# Fitting a nanobody to an actinomycete zinc finger protein

The site on this zinc finger protein from Actinomycetes posed a problem of mixed chemistry. Its strands and loops set charged side chains among greasy ones, so a nanobody had to cover nonpolar surface without burying a charge unpaired.

Target: MADSRAPSHPQRWRKVSTWETVQVEDRRMCASCRTVVRSYTYRFHPADSPFYERCVWLSWCSGCRVYTGAMVNVPRDQVLPDALASLRPEERERLKASEIRLVEYLSSRPEDT

Starting nanobody: QVQLQESGGGLVQAGGSLRLSCAASGGTISRYNMGWFRQAPGKEREFVAASTGIGGLRYYADSVRGRFTISRDNAKNTVYLEMNSLKPEDTAVYYCAADRGGYPGFPHPELYDFWGQGTQVTVSS

The two are predicted to dock like this:
């Protein structure tokens, strides 16, 4: 089992408010390094929370190692794609508790559709 | 190039309802990520709702949760924003926006390439 707690230093991710991107065909790319910009939206609160619909949206460029985030509401009856489905519950919660660890994990994996 | 035209704005009393339409031409929007944004006088443009082209997911700002619904009619190449339980704080110019593909830029207007001219919604107390 790969240890998802592996240190991310000296490869630091930077949280930014925004960065320049460009649309190329049907993909959004970083204007600086041309890496495909990716995003992920996930349920942050437990299903029995009154805040369950408050989800975290993350978007990042793994080439420049920048990311941004926002809160968005997703109705509780919608099923979000779950890129962490194969992980043990403890690992899923650990990654969801740290935006940087989550972005690092996702950026190291193939993009799902 | 896709062109977007909003309609359906107007004056409505608090507690009332309104449905905005965004008709698209010059391109089919079924695969586009579509968003609604709004801007009140003296404020920055803010995210209201988005619908992904692929996956059919719908996302909302906290301020409109439970009151607004985004939907699509691909046969009419049109996206809608149904607004219920309107409040004076909803008064703004509402803009439709489109992102041709890739990952959606949900809450950030900079990530949408095409914009309509806007339609005014005024909610009186």
């Amino acid at each position: 089992m790969a240890d998802s707690r592996a240190p991310s230093h000296p490869q630091r991710w930077r949280k930014v408010s925004t960065w320049e991107t460009v649309q190329v065909e049907d993909r959004r790319m970083c204007a600086s390094c041309r890496t495909v910009v990716r995003s992920y939206t996930y349920r942050f609160h437990p299903a029995d929370s009154p805040f369950y619909e408050r989800c975290v949206w993350l978007s990042w460029c793994s080439g420049c190692r920048v990311y941004t985030g926002a809160m968005v509401n997703v109705p509780r009856d919608q099923v979000l794609p779950d890129a962490l489905a194969s992980l043990r519950p403890e690992e899923r919660e650990r990654l969801k508790a740290s935006e940087i660890r989550l972005v690092e994990y996702l950026s190291s994996r193939p993009e799902d559709t | 190039q896709v062109q977007l035209q909003e309609s359906g704005g107007g004056l409505v009393q608090a507690g009332g309802s309104l449905r905005l339409s965004c008709a698209a031409s010059g391109g089919t929007i079924s695969r586009y990520n579509m968003g609604w944004f709004r801007q009140a006088p003296g404020k920055e443009r803010e995210f209201v709702a988005a619908s992904t082209g692929i996956g059919g997911l719908r996302y909302y700002a906290d301020s409109v949760r439970g009151r607004f619904t985004i939907s699509r009619d691909n046969a009419k190449n049109t996206v809608y924003l149904e607004m219920n339980s309107l409040k004076p704080e909803d008064t703004a110019v509402y803009y439709c926006a489109a992102d041709r593909g890739g990952y959606p830029g949900f809450p950030h207007p900079e990530l949408y390439d095409f914009w309509g001219q806007g339609t005014q919604v005024t909610v009186s107390s």

All structures and effects on binding described here were predicted by computation, and none was measured. Each design made substitutions in the nanobody's parent sequence, the best one found up to that point.

## 1. Positions 58 and 101

Swapping R to Y at position 58 and G to F at position 101 gave a weaker predicted binder. In CDR2, Y58 kept the backbone hydrogen bond to target Q78. In CDR3, F101 lay against target E25, D26 and R27 but lost glycine's backbone bond to target Q23.

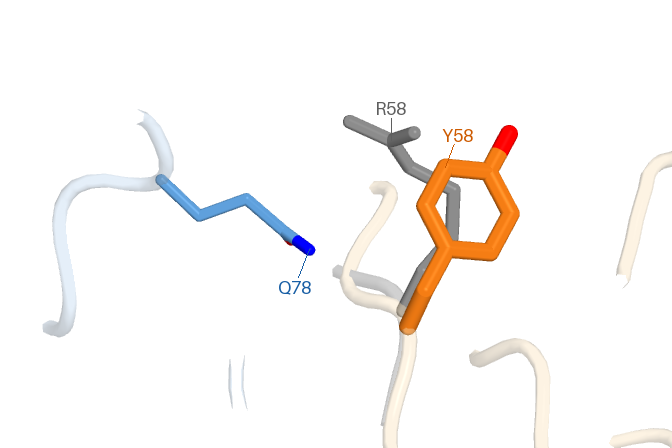
R to Y at position 58 beside target Q78, with the old side chain gray, the new orange and the target blue. Here and below, any dashes link polar atoms that lie close in one sampled model; a bond that most other predictions lack is treated as absent in the text.

## 2. Position 58

With R to W at position 58 alone, the modelled complex was far less favorable than the parent's. Tryptophan kept both the packing and the backbone bond with target Q78, so the contacts did not explain the loss.

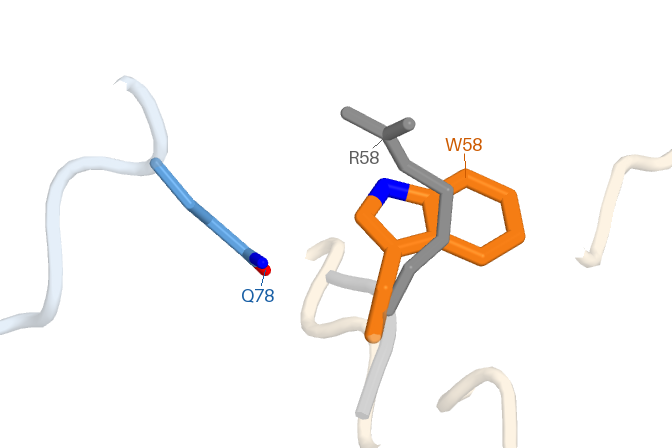
R to W at position 58 beside target Q78.

## 3. Positions 57 and 59

Predicted affinity for L to A at position 57 with Y to E at position 59 fell sharply, and no reliable pose emerged. L57 had rested on target L80, and Y59 on target T41, V72 and V74. A methyl group and a carboxylate probably covered this largely nonpolar patch poorly.

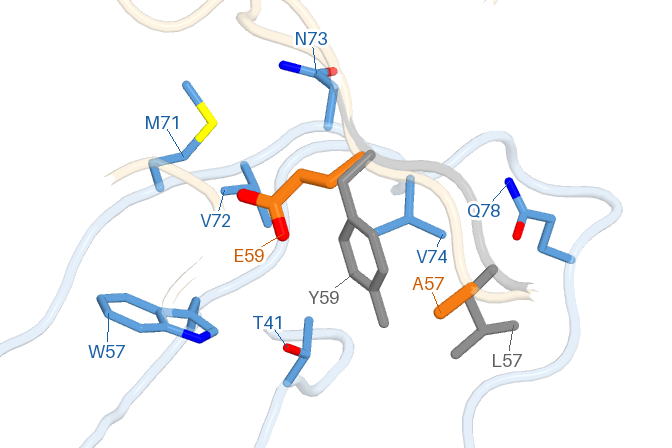
Y to E at position 59 and L to A at position 57, laid onto the parent's pose near target T41, V72 and V74.

## 4. Positions 59 and 110

The effect of Y to T at position 59 with E to L at position 110 was greatly reduced predicted engagement. The nanobody sat differently, with T59 against target T21, Q23 and R28 and L110 lacking a steady partner. Threonine may have been too short to hold tyrosine's patch.

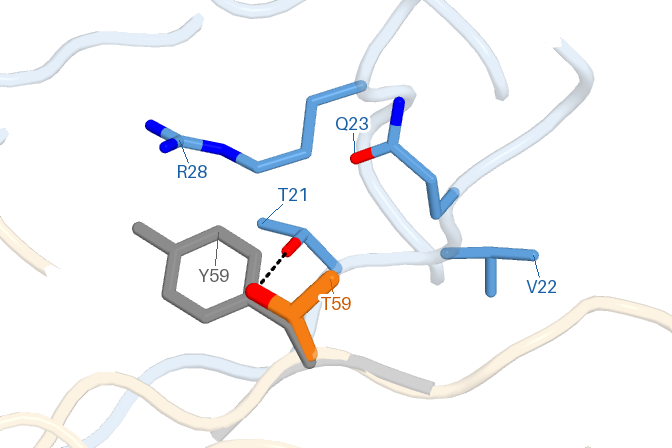
Y to T at position 59 near target T21, Q23 and R28, with the parent laid onto the new pose.

## 5. Positions 99, 102 and 107

Together, D to S at position 99, G to S at position 102 and P to G at position 107 were a predicted loss for binding. S102 preserved the backbone pairing with target D26, but the salt bridge from D99 to target R28 disappeared, as did proline's contact with target W57.

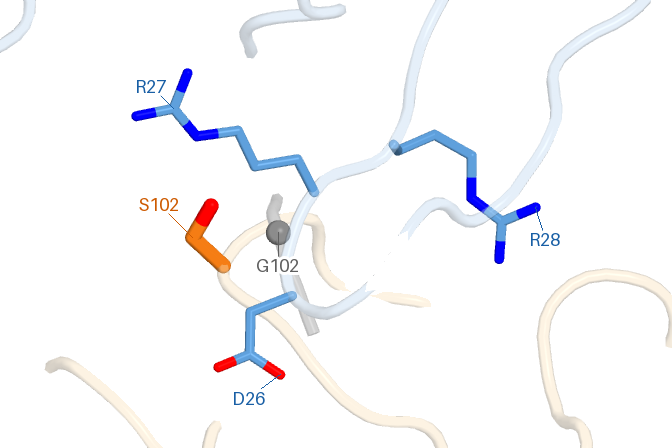
G to S at position 102 beside target D26, R27 and R28.

## 6. Positions 106 and 108

With F to Y at position 106 and H to D at position 108, predicted recognition deteriorated. Both original rings had leaned on target W57. Y106 still did, whereas D108 only grazed target T18, suggesting a cost to uncovering the indole.

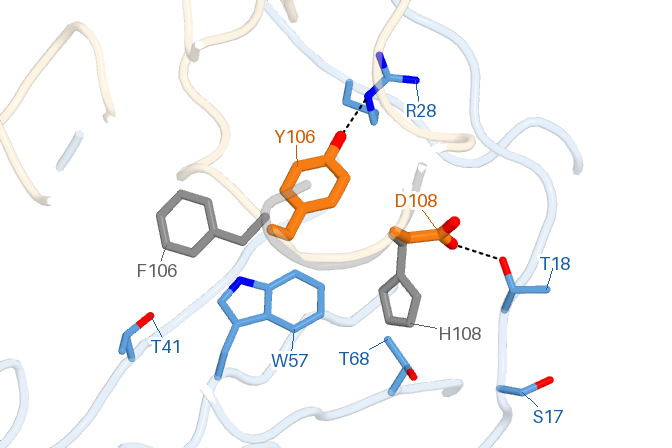
F to Y at position 106 and H to D at position 108 near target T18 and W57.

## 7. Positions 59, 106 and 110

Swapping Y to H at position 59, F to Q at position 106 and E to Q at position 110 weakened predicted binding. Q106 stayed on target W57 and Q110 met target T18. H59 reached target T41 and V72 but no longer V74, perhaps because its ring was smaller.

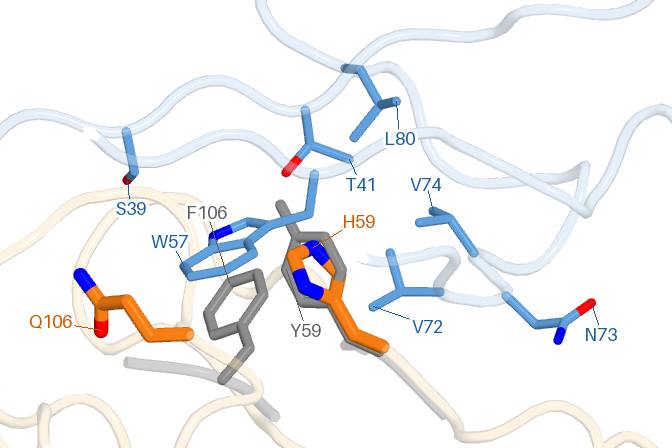
Y to H at position 59 and F to Q at position 106 near target T41, W57, V72 and V74.

## 8. Positions 58, 99 and 103

In the modelled complex, R to G at position 58, D to E at position 99 and Y to N at position 103 left binding about as favorable as before. Even glycine kept the backbone bond to target Q78, and E99 still paired with target R28. N103 traded target E111 and D112 for bonds to the backbone of target V37 and S39. The parent sequence stayed.

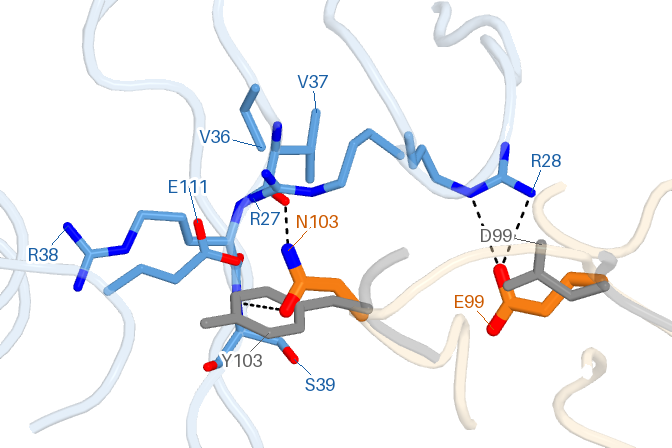
Y to N at position 103 and D to E at position 99 near target R28, V37, S39 and E111.

## 9. Positions 57, 58 and 103

Predicted affinity for L to F at position 57, R to K at position 58 and Y to I at position 103 stayed about level, and none was retained. F57 covered target P81 as well as L80, and K58 kept the backbone bond. I103 gave up tyrosine's hydrogen bonds and settled against target R38.

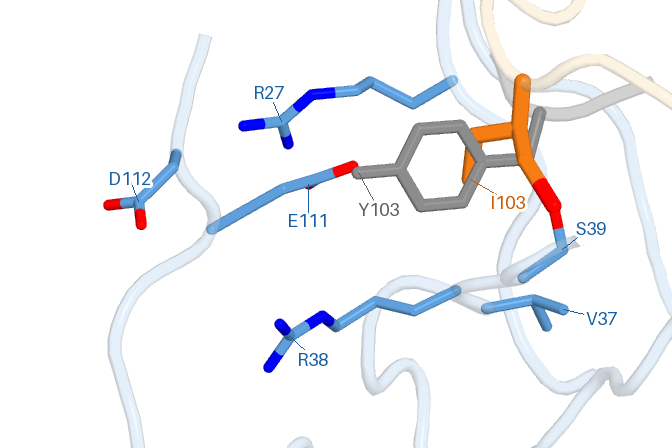
Y to I at position 103 near target R38, E111 and D112.

## 10. Positions 58 and 101

Changing R to F at position 58 and G to Q at position 101 reduced computed engagement. F58 held target Q78 and Q101 met target R28, but the backbone bonds from nanobody positions 101 and 102 were lost. Every aromatic tried at 58 had accompanied a decline, though only tryptophan was tested alone.

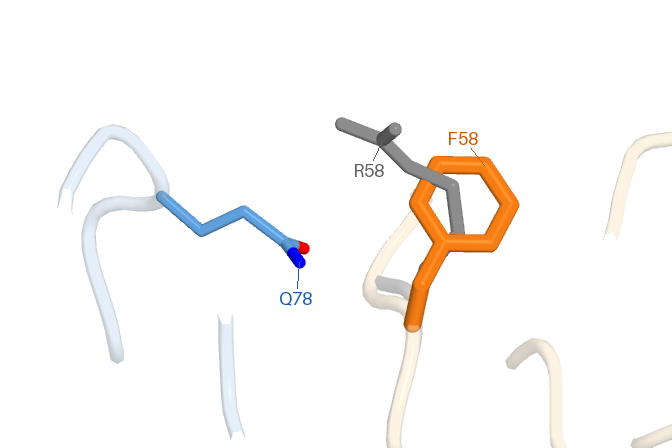
R to F at position 58 beside target Q78.

## 11. Positions 104 and 111

Combining P to L at position 104 with L to Y at position 111 was a predicted gain for binding. L104 rested on target S39, which proline had only brushed. Y111 kept its hold on target R28 and added target T21 and W57. Fuller packing at either position could have been responsible, and both substitutions entered the parent sequence.

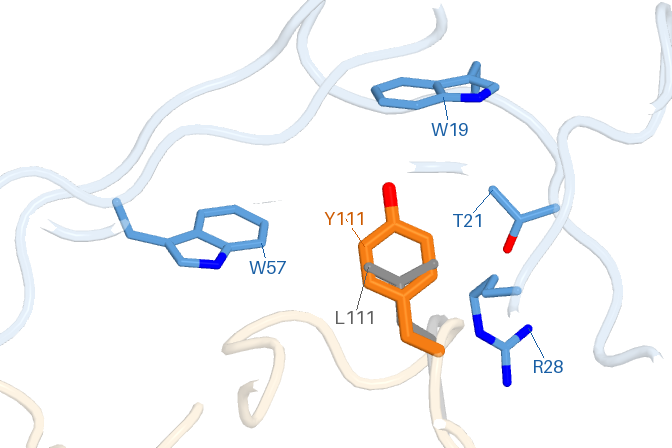
L to Y at position 111 near target T21, R28 and W57.

## 12. Position 101

With G to D at position 101, predicted recognition improved. Where glycine had skimmed the surface, aspartate formed a salt bridge with target R27 and a hydrogen bond to the backbone of target R28. A short acid apparently suited these arginines, offering a charge that phenylalanine and glutamine had lacked. It was carried forward.

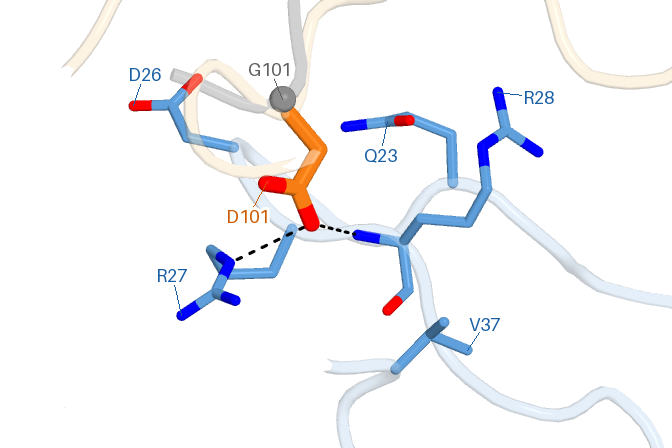
G to D at position 101 beside target D26, R27 and R28.

## 13. Positions 101, 111 and 113

Swapping D to G at position 101, Y to L at position 111 and D to Q at position 113 left a much weaker predicted binder. Salt bridges to target R27 and R28 vanished along with tyrosine's broad packing. Removing two acids beside those arginines probably contributed.

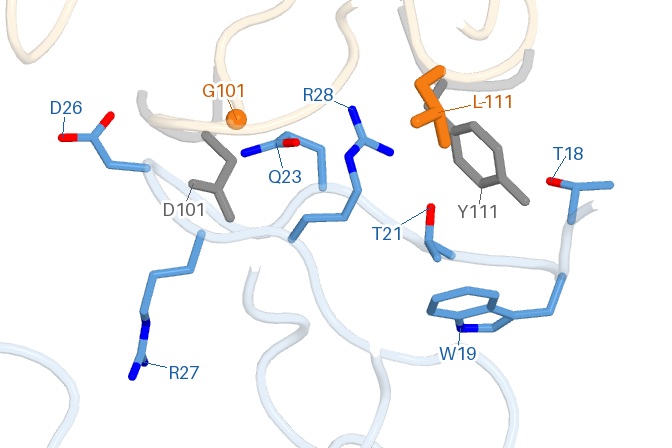
Y to L at position 111 and D to G at position 101 near target T21, R27 and R28.

## 14. Positions 57 and 59

The design with L to S at position 57 and Y to R at position 59 was modelled as binding far less favorably than its parent, and could not be placed with confidence. As in design 3, polar or small side chains seemed poor replacements over target V72, V74 and L80.

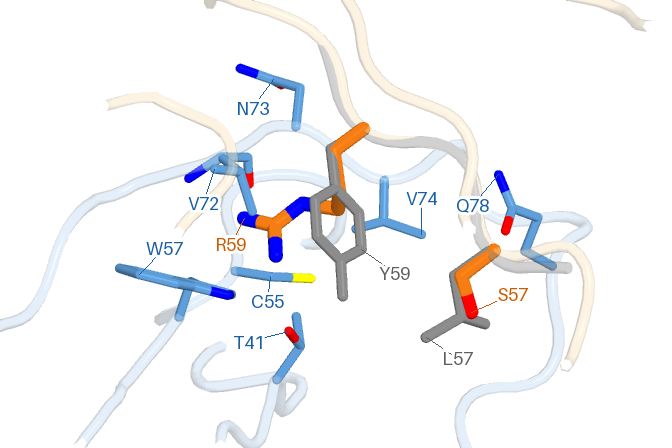
Y to R at position 59 and L to S at position 57, laid onto the parent's pose near target T41, V72 and V74.

## 15. Positions 105 and 107

Predicted affinity for G to R at position 105 with P to A at position 107 went down. R105 gained backbone bonds to target S39 and W57, but A107 scarcely reached target W57 and V72, where proline had fitted. Nanobody D99 also lost its salt bridge.

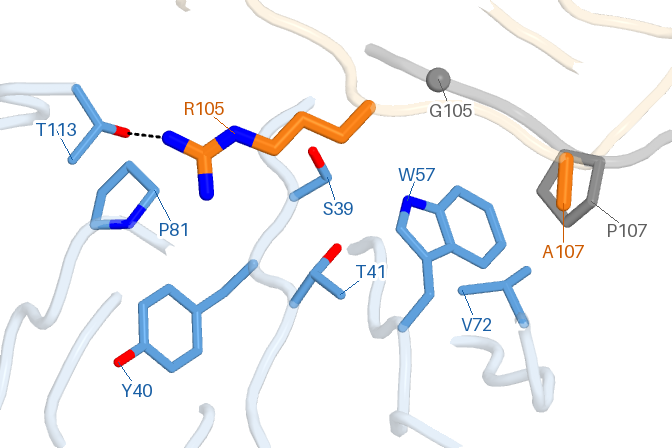
G to R at position 105 and P to A at position 107 near target S39, W57 and V72.

## 16. Positions 100 and 103

After R to E at position 100 and Y to Q at position 103, computed engagement was comparable, and the parent sequence stood. E100 lay against target Q23 as arginine had, while Q103 largely let go of target R27. Neither original side chain appeared essential.

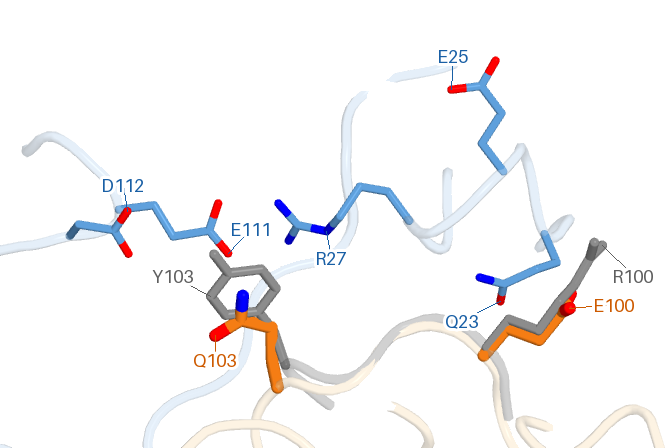
Y to Q at position 103 and R to E at position 100 near target Q23 and R27.

## 17. Position 111

Changing Y to F at position 111 made little difference to predicted binding and was not kept. The ring stayed on target T21 and R28 but lost target T18 and the bond to the backbone of target W19, so the hydroxyl seemed dispensable.

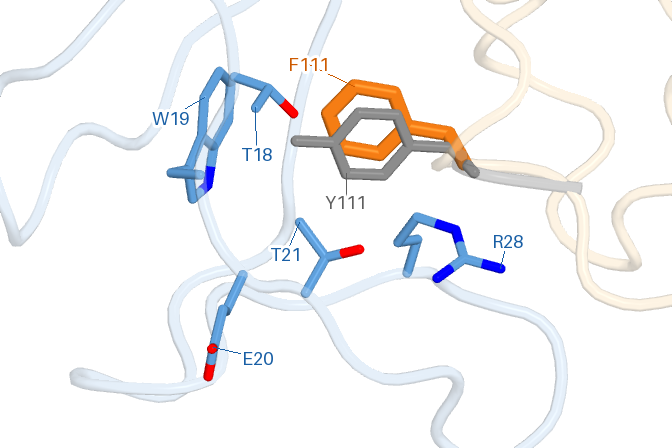
Y to F at position 111 near target W19, T21 and R28.

## 18. Positions 99, 106 and 111

With D to S at position 99, F to T at position 106 and Y to N at position 111, predicted recognition improved, and all three were kept. S99 surrendered a salt bridge, T106 retained only target W57, and N111 only target R28. Meanwhile, the nanobody's G105 backbone bonded to target W57, and its E110 to target T18. Smaller side chains may have let CDR3 settle better, but their own contacts did not explain the gain.

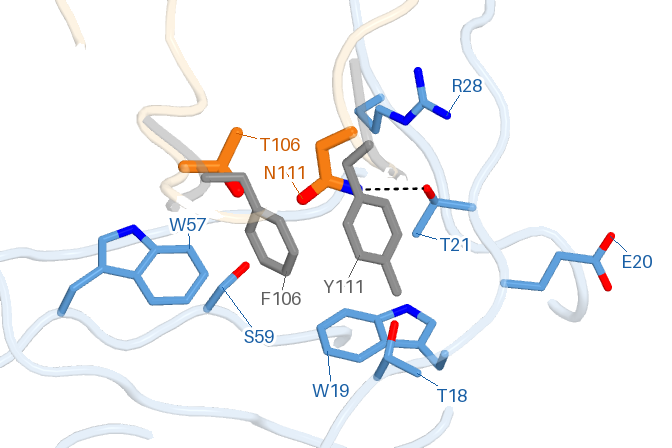
Y to N at position 111 and F to T at position 106 near target T18, R28 and W57.

## What the target wanted

Design 18 was the best overall, with a confidently modelled interface and far better predicted binding than the start. It carried S99, D101, L104, T106 and N111.

Final nanobody: QVQLQESGGGLVQAGGSLRLSCAASGGTISRYNMGWFRQAPGKEREFVAASTGIGGLRYYADSVRGRFTISRDNAKNTVYLEMNSLKPEDTAVYYCAASRDGYLGTPHPENYDFWGQGTQVTVSS

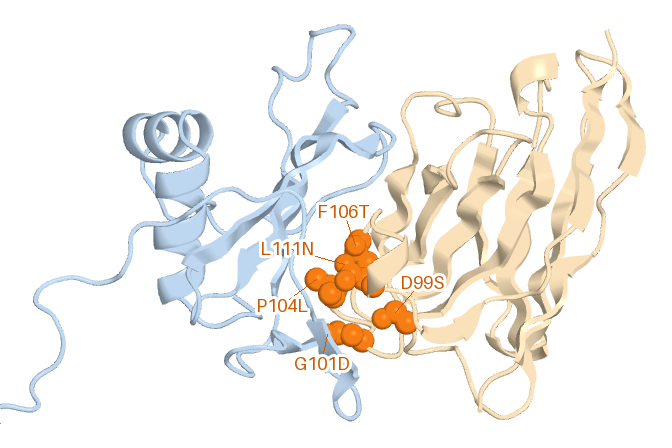
The final complex, with the target pale blue, the nanobody pale orange and substituted side chains as orange spheres.

The predictions favored substantial hydrophobic side chains at nanobody positions 57 and 59, with leucine and tyrosine covering target L80, P81, V72 and V74. Beside them, framework Y60 and D62, never varied, held target N73 and R54.

In CDR3 they favored aspartate at 101 facing target R27, the only gain traced to a single substitution. The best design also paired D113 with target R28, laid L104 along target V37 to S39, and gathered T106, P107 and H108 around target W57. Nanobody positions 99, 100, 103 and 111 appeared more permissive.

The predictions argued against aromatics at 58, small or polar replacements at 57 and 59, and giving up P107 or H108, although most of that evidence came from combined substitutions.